# Substitutions in a minibinder modelled against Ferrimonas MinC

A phenylalanine on a β-strand marked the centre of the modelled site on the probable septum site-determining protein MinC from Ferrimonas. All structures and binding outcomes here were computed, and none came from an assay.

Target sequence: MQQYGIEFTSSSFTLSVLKISGDDLSSIEQALINHTQKAPSLFENMSLVLDVSALSNQVALADVVALAKHHKLRPMGVRHAQAEHKIQAQALALPQLNSPKANASTGAATKVVHRSVRSGQQIYAQGGDLVILGSVSNGAEVIADGSIHILGTLRGRAIAGAQGQTDASVLVKDQQAEMISIGGYFWLSDAINQEYWQQSLLITQKEGQLQFQSISI

Starting 89-residue minibinder: GRVRASLREDGEEYEFTYERNPDGTFNLVELRVDGRLFLPYGVFRQRDEKRNTQRILVSVEGLYFLEDFDLPSDDPAKVQFRLRKYDFR

Predicted starting complex, target first:
Amino acid sequence: MQQYGIEFTSSSFTLSVLKISGDDLSSIEQALINHTQKAPSLFENMSLVLDVSALSNQVALADVVALAKHHKLRPMGVRHAQAEHKIQAQALALPQLNSPKANASTGAATKVVHRSVRSGQQIYAQGGDLVILGSVSNGAEVIADGSIHILGTLRGRAIAGAQGQTDASVLVKDQQAEMISIGGYFWLSDAINQEYWQQSLLITQKEGQLQFQSISI
Amino acid sequence: GRVRASLREDGEEYEFTYERNPDGTFNLVELRVDGRLFLPYGVFRQRDEKRNTQRILVSVEGLYFLEDFDLPSDDPAKVQFRLRKYDFR
């Protein structure tokens, strides 16, 4: 994963959804005015998704987009566009955003490994967190896109936030690692202060520095 | 500016090309193995601002390669770097 100067990551952002319904552009505009006039500063330059599930095919999507822009809204995409409106959205370069999946909190389910991880083995929790109910041997790697919890001795390598999530963490019952990495930052065993060896720790990173907090587990 | 380092390991030539960022640190921008372009499995970084050094660890083909950079701020031409295969203990 080589990303220097430009880094491709993924993240979830909450966008407001404006549901447009009806078969008459004038009536749609009046409804928009009535709704936005209650708090005009809140809607100015608001980025949003147009839900067109109830928009009549008699109304061109381009007209609705133009109407929204005239009233200082910023349509970023459409939701539930069907038939002609789907074709129109493509022509307008508006992405179809039909399925608002929450990314970080509802990515892949936590992967739970009910055994120790042996030398030469690699475990990867793609899209989510990893829990190891056991130890991680020298020469073993445990990798997660989210956080890693090791309820035993970590002698091998733990790689959390593997796709760049810098607020990921590593929780370990007994720290003796070859390497700990969070969000692409890393520490090798010879750089970990002796006071953090054989300790139960919550390990995080801040500004490119690994942070250690003693815990009871 | 670009910096290139190479290392022969197990009969193969590993060639790393780095590009300097505006902040004086380096990024890996290309890896070749016997002249063929490879994508590393992982690229890991560490910066020690106090010592003005940088470490880049690259995982490729089951091996780890460590590049250490000395980043003198007063003379960019004096950047020194050391590439080695890294063995965990």

That phenylalanine was target Phe186. Binder strand 4 paired with the target backbone at Gly184 and Phe186, while binder Phe44, Gln46, Arg55 and Leu57 gathered around the ring. Each candidate was made from the best binder so far, termed the template, and compared with it.

## The contact strands and their surroundings

The predicted outcome of p.Val29Ala with p.Arg55Ala for engagement of the target was a large loss. Binder Arg55, on strand 5, had rested against target Phe186, whereas Val29, on strand 3, had no stable contact. The candidate could not be placed reliably. Alanine may have uncovered the ring or loosened the binder's fold.

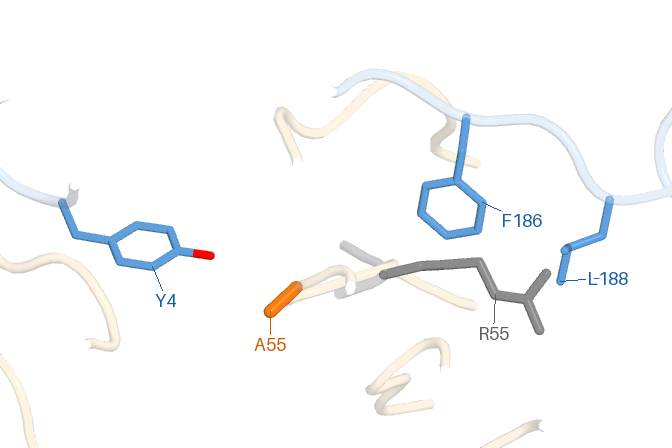
Binder p.Arg55Ala, laid onto the template pose near target Phe186 and Leu188, with the old side chain gray, the new one orange and target residues blue. The close-ups each come from a single predicted structure, whose polar contacts are dashed; the description keeps to bonds found in a majority of the models.

The next entry, p.Phe44Leu with p.Arg89Tyr, was a predicted regression. Binder Phe44 had packed against target Ile159, Met179, Ser181 and Phe186, while terminal Arg89 had only grazed target Ser189. No dependable pose emerged. Leucine may have filled this largely nonpolar patch less well than a flat ring, although its effect was not isolated.

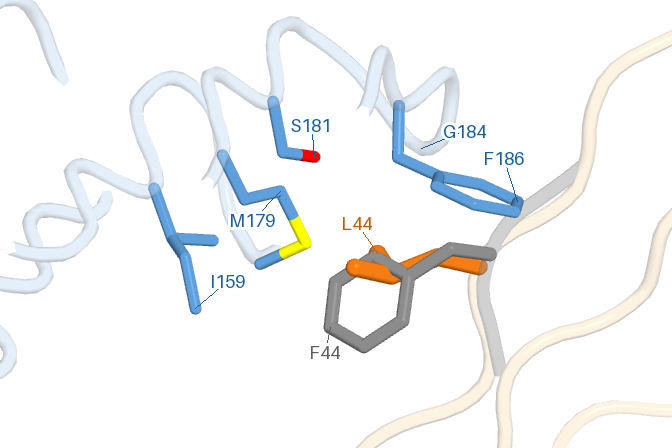
Binder p.Phe44Leu beside target Ile159, Met179, Ser181 and Phe186.

Candidate p.Asn27Thr with p.Ser59Asn gave a gain in predicted affinity and became the template. Binder position 27, on strand 3, had no persistent contact before or after, while the new Asn59, on strand 5, just brushed target Glu141. The pose shifted, but so faint a contact did not explain the gain.

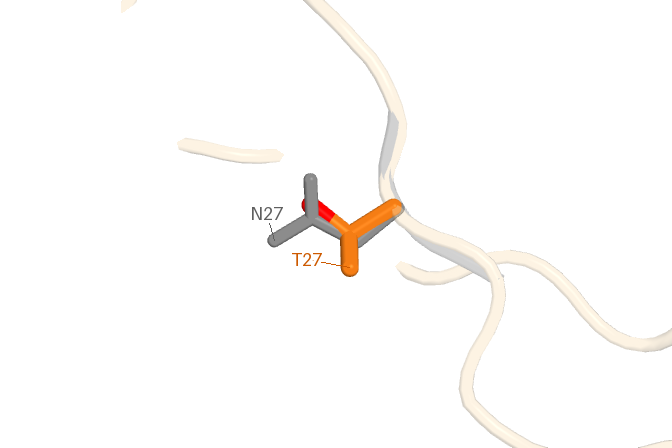
Binder p.Asn27Thr, with the old binder laid onto the new pose and no target residue close enough to draw.

For p.Arg47Leu with p.Phe88Glu, the modelled outcome was a large loss. Binder Arg47, on strand 4, had by then only skimmed target Gln209, but loop residue Phe88 had lain against target Arg157, Glu178 and Met179. The complex became uncertain. Glutamate plausibly suited this spot poorly, removing a broad nonpolar surface and bringing negative charge near Glu178.

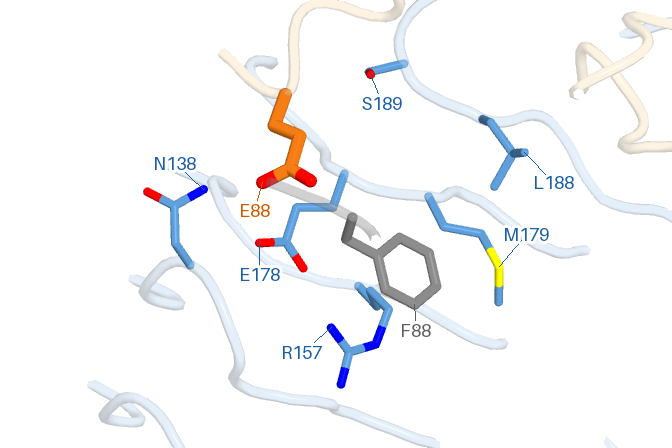
Binder p.Phe88Glu, laid onto the template pose near target Arg157, Glu178 and Met179.

The entry combining p.Arg4Glu, p.Leu39Pro, p.Arg45Lys and p.Gln46Asn was a large predicted regression. Binder Arg45, though near the like charge of target Lys101, had hydrogen-bonded to the Gly183 backbone, paired with Gly184 and Phe186, and packed on Gly184 and Tyr185. Binder Gln46 had bonded to the Phe186 backbone, while Arg4 and Leu39 lacked stable contacts. With no trustworthy pose, the shorter side chains could not be separated from possible effects on the fold.

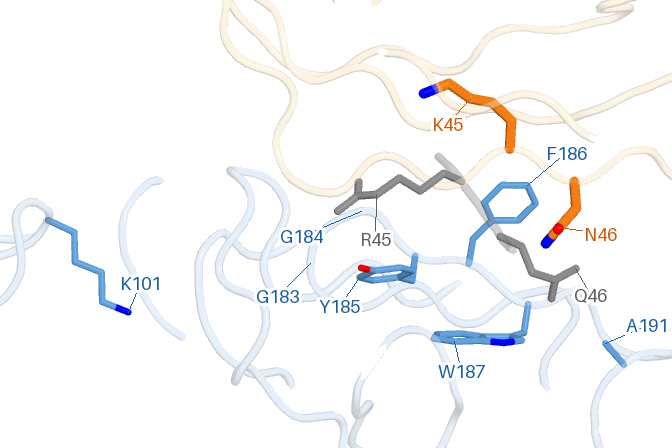
Binder p.Arg45Lys and p.Gln46Asn beside target Gly183, Gly184, Tyr185 and Phe186.

## The scaffold and loops around the contact face

Candidate p.Pro22Leu with p.Asp68Glu raised predicted affinity and was carried forward. Neither binder position, in a loop and on strand 6 respectively, held a steady contact in either design. The pose moved, perhaps because removing proline relaxed the loop, but the contacts offered no explanation.

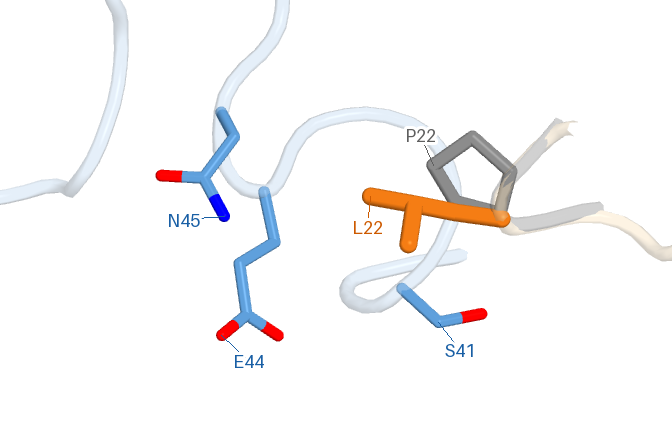
Binder p.Pro22Leu near target Ser41, Glu44 and Asn45, with the old binder laid onto the new pose.

The computed outcome of p.Asp48Asn with p.Glu67Val was a large loss of engagement. These binder positions, on strands 4 and 6, each gave up a negative charge and had no lasting contact before or after. In the shifted pose, binder Arg55 gained a salt bridge to target Asp190, while binder Arg45 lost its hydrogen bond to target Gly183. The new ion pair apparently did not compensate.

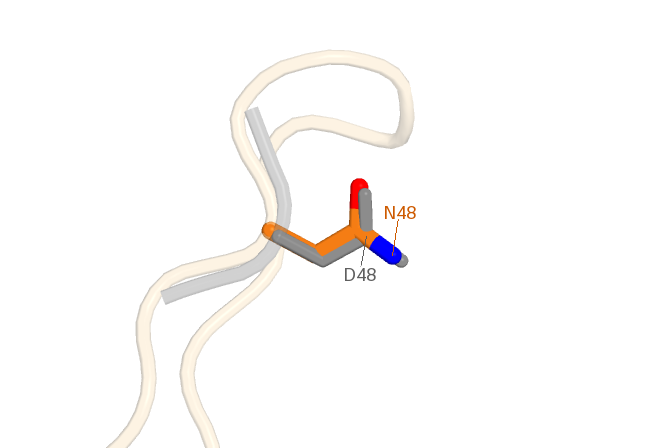
Binder p.Asp48Asn, with the old binder laid onto the new pose and no target residue within drawing range.

The entry p.Glu19Ala with p.Phe26Trp regressed sharply in predicted binding. Neither the old nor the new residues, on binder strands 2 and 3, engaged the target consistently. The pose changed, and although bulkier tryptophan might have disturbed the scaffold, the contacts left the result unexplained.

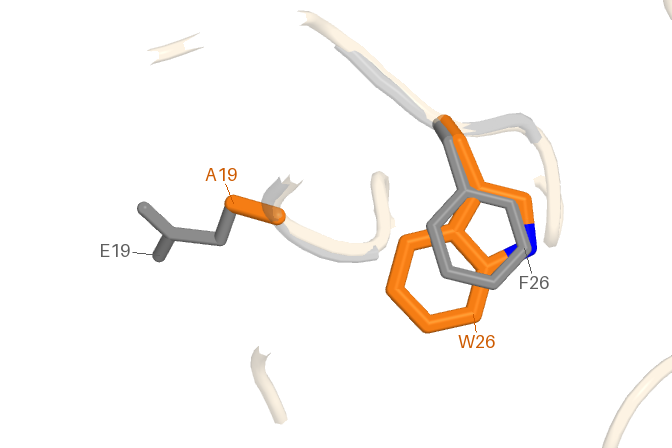
Binder p.Glu19Ala and p.Phe26Trp, with the old binder laid onto the new pose and no target residue near enough to show.

Candidate p.Leu22Phe, p.Arg36Ile, p.Leu39Ala and p.Phe88Ile showed a large fall in predicted affinity. Among these binder loop residues, only Phe88 had held steady contacts, with target Arg157, Glu178 and Met179. No reliable arrangement was found. Isoleucine, unlike the earlier glutamate, was nonpolar, suggesting that the ring's size and shape mattered, though the accompanying substitutions left this open.

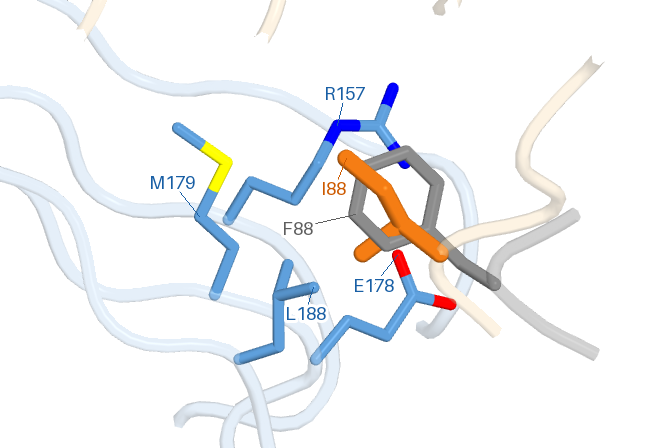
Binder p.Phe88Ile, laid onto the template pose near target Arg157, Glu178 and Met179.

## The strand pairing at target Gly184 and Phe186

For p.Leu37Tyr with p.Arg45Gly, the predicted outcome was a loss. Binder loop position 37 remained without stable contact. In an altered pose, binder Gly45 kept the backbone pairing with target Gly184 and Phe186 but lacked arginine's bond to Gly183 and its packing on Gly184 and Tyr185. The pairing thus survived without a side chain, but those additional contacts did not.

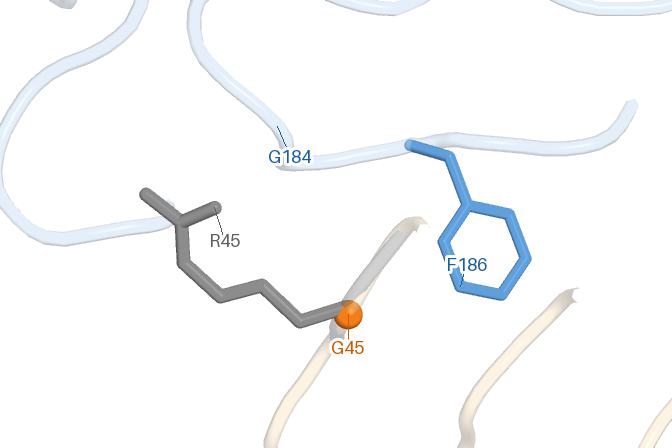
Binder p.Arg45Gly near target Gly184 and Phe186, with the old binder laid onto the new pose.

The entry p.Leu22Phe with p.Arg45Leu was a regression in modelled binding. The pose shifted, and binder position 22 still made no steady contact. Like glycine, binder Leu45 retained only the backbone pairing with target Gly184 and Phe186. Nonpolar bulk therefore seemed a poor replacement for arginine's reach and hydrogen-bond donors.

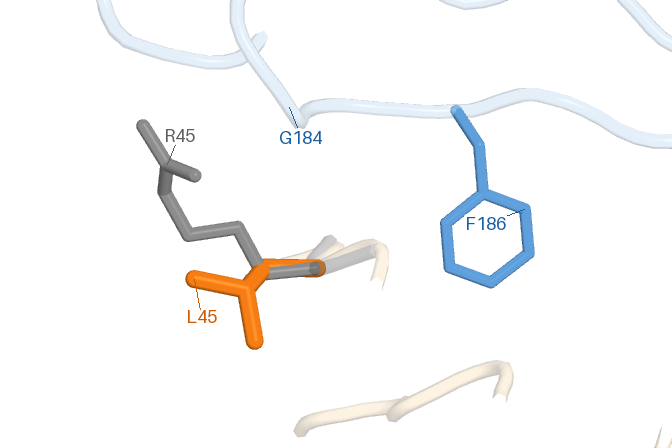
Binder p.Arg45Leu near target Gly184 and Phe186, with the old binder laid onto the new pose.

Candidate p.Phe44Met, p.Arg45Lys, p.Gln46Asn and p.Leu63His lowered predicted affinity. In the shifted pose, binder Met44 packed on target Met179, Gly184 and Phe186 but no longer on Ile159 or Ser181. Binder Lys45 kept only the backbone pairing, suggesting that positive charge alone was insufficient. Binder Asn46 preserved glutamine's contacts and added packing on target Trp187, while position 63, on strand 6, remained unengaged. The salt bridge between binder Arg55 and target Asp190 reappeared without rescuing the candidate.

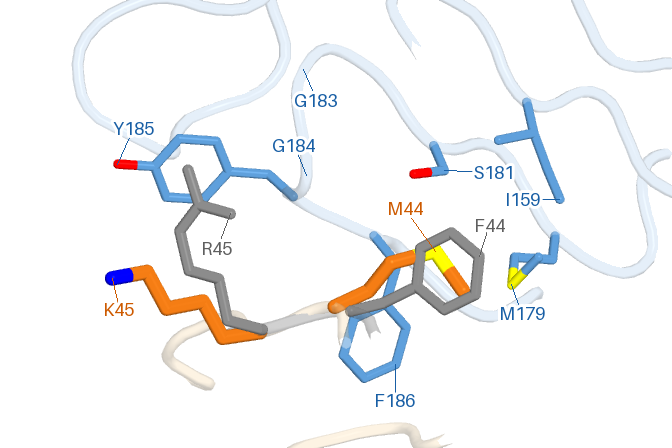
Binder p.Phe44Met and p.Arg45Lys beside target Ile159, Met179, Gly183 and Phe186.

The expected outcome of p.Leu22Gln with p.Gln46His was a large loss of engagement. Binder position 22 again had no lasting contact. Binder His46 packed on target Phe186 and Trp187 but lacked glutamine's hydrogen bond to the Phe186 backbone. As the pose moved, binder Arg45 also lost its Gly183 bond and Gly184 packing, so the ring may have unsettled its neighbour as well.

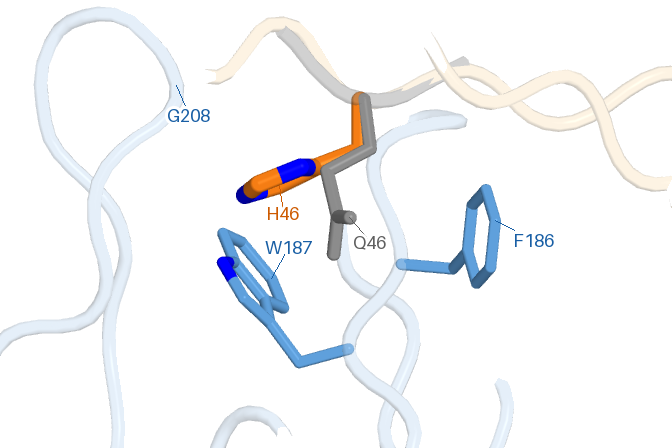
Binder p.Gln46His near target Phe186 and Trp187, with the old binder laid onto the new pose.

The entry p.Arg45Gln with p.Arg55Phe was a steep predicted regression. Binder Arg45 had gripped target Gly183 through Phe186, and binder Arg55 had leaned on Phe186. The candidate's placement was too uncertain to interpret. Glutamine may have been too short to replace arginine, and an aromatic partner for Phe186 brought no evident compensation.

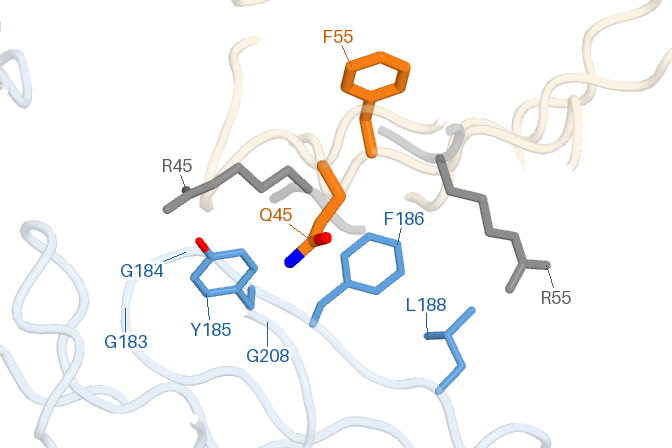
Binder p.Arg45Gln and p.Arg55Phe, laid onto the template pose near target Gly183, Tyr185 and Phe186.

## The binder loops and the patch around target Met179

Candidate p.Val3Ile, p.Leu37Glu, p.Phe38Gln and p.Leu39Ile increased predicted affinity and became the template. None of these binder positions, on strand 1 and in the loop preceding strand 4, had steady target contacts before or after. The pose shifted. A more polar loop may have favored the fold, but the contacts did not account for the gain or single out a substitution.

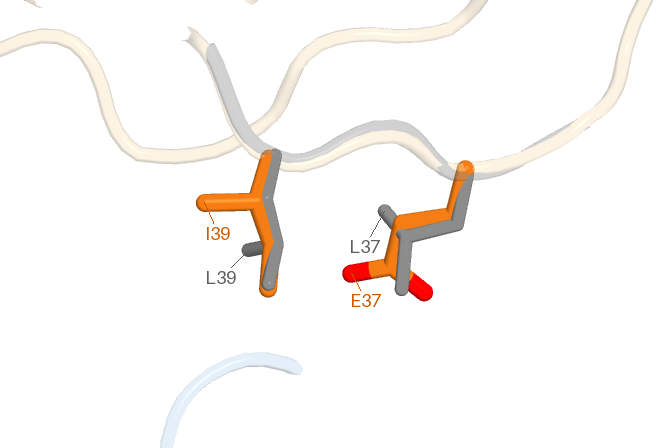
Binder p.Leu37Glu and p.Leu39Ile, with the old binder laid onto the new pose and no target residue close enough to draw.

For p.Glu19His, p.Leu57Val, p.Tyr86Leu and p.Phe88Glu, the predicted outcome was a large loss. Binder Leu57 had packed on target Met179 and Phe186, binder Tyr86 on Leu188, and binder Phe88 on Arg157, Glu178 and Met179. Binder Glu19 had lacked a stable partner. No credible pose resulted, plausibly because the smaller side chains together stripped much of the cover from this patch.

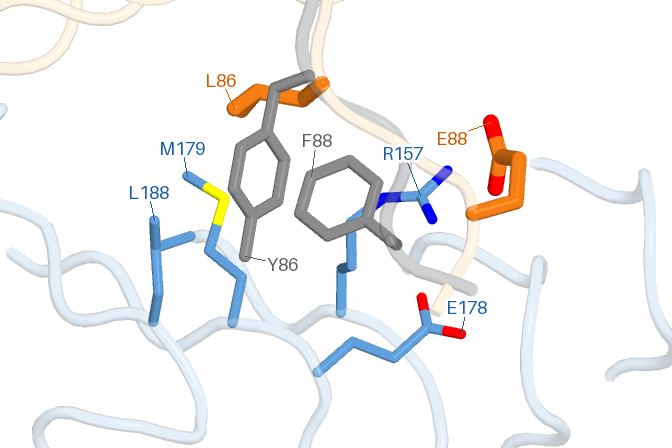
Binder p.Phe88Glu and p.Tyr86Leu, laid onto the template pose near target Arg157, Glu178, Met179 and Leu188.

The entry p.Phe44Tyr with p.Gln46Trp regressed greatly in computed binding. Binder Phe44 had sat against target Ile159, Met179, Ser181 and Phe186, and binder Gln46 had bonded to the Phe186 backbone. The complex could not be modelled with confidence. Tyrosine's hydroxyl, tryptophan's bulk or both may have crowded the site.

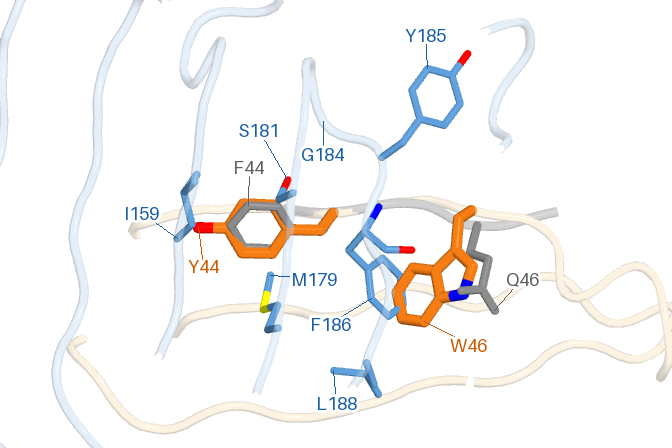
Binder p.Phe44Tyr and p.Gln46Trp, laid onto the template pose near target Ile159, Met179 and Phe186.

Candidate p.Lys78Asn with p.Phe81Tyr reduced predicted affinity. Neither binder position, in a loop and on strand 7 respectively, contacted the target steadily in either design. The pose shifted and binder Arg47 formed a backbone hydrogen bond with target Gln209, so the contacts did not explain the decline.

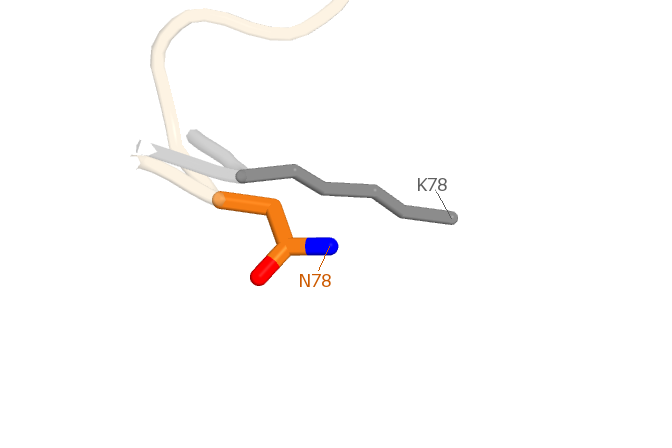
Binder p.Lys78Asn, with the old binder laid onto the new pose and no target residue within drawing range.

## The complete interface

The best design carried p.Val3Ile, p.Pro22Leu, p.Asn27Thr, p.Leu37Glu, p.Phe38Gln, p.Leu39Ile, p.Ser59Asn and p.Asp68Glu. Its predicted binding was far better than that of the starting design, and its interface was modelled with confidence.

Final sequence: GRIRASLREDGEEYEFTYERNLDGTFTLVELRVDGREQIPYGVFRQRDEKRNTQRILVNVEGLYFLEEFDLPSDDPAKVQFRLRKYDFR

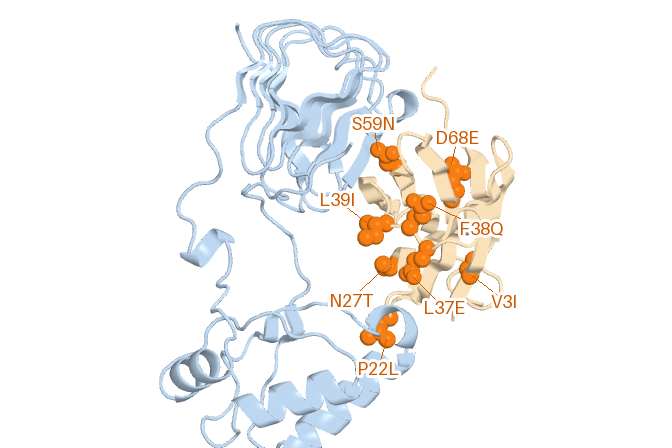
The whole final complex, with the target pale blue, the binder pale orange and side chains differing from the start shown as orange spheres.

The predictions favored a binder strand paired with target Gly184 and Phe186. Along it, they favored phenylalanine at position 44 to cover target Ile159, Met179, Ser181 and Phe186, arginine at 45 to reach Gly183 and lie against Tyr185, and glutamine at 46 to bond to the Phe186 backbone. Around this strand, binder Arg55 and Leu57 packed on Phe186, with Leu57 also meeting Met179. Binder Tyr86 covered target Leu188, and the ring of binder Phe88 spanned target Arg157, Glu178 and Met179. Binder Tyr64, never substituted, hydrogen-bonded to target Glu141.

Because substitutions always came in groups, these preferences remained inferences. The predictions disfavored smaller or acidic replacements for the packing residues, rings at position 46, and trading the contacts of binder Arg45 for a salt bridge to target Asp190. Changes outside the contacts could go either way, but every predicted gain came from keeping the main contact residues and varying the scaffold around them.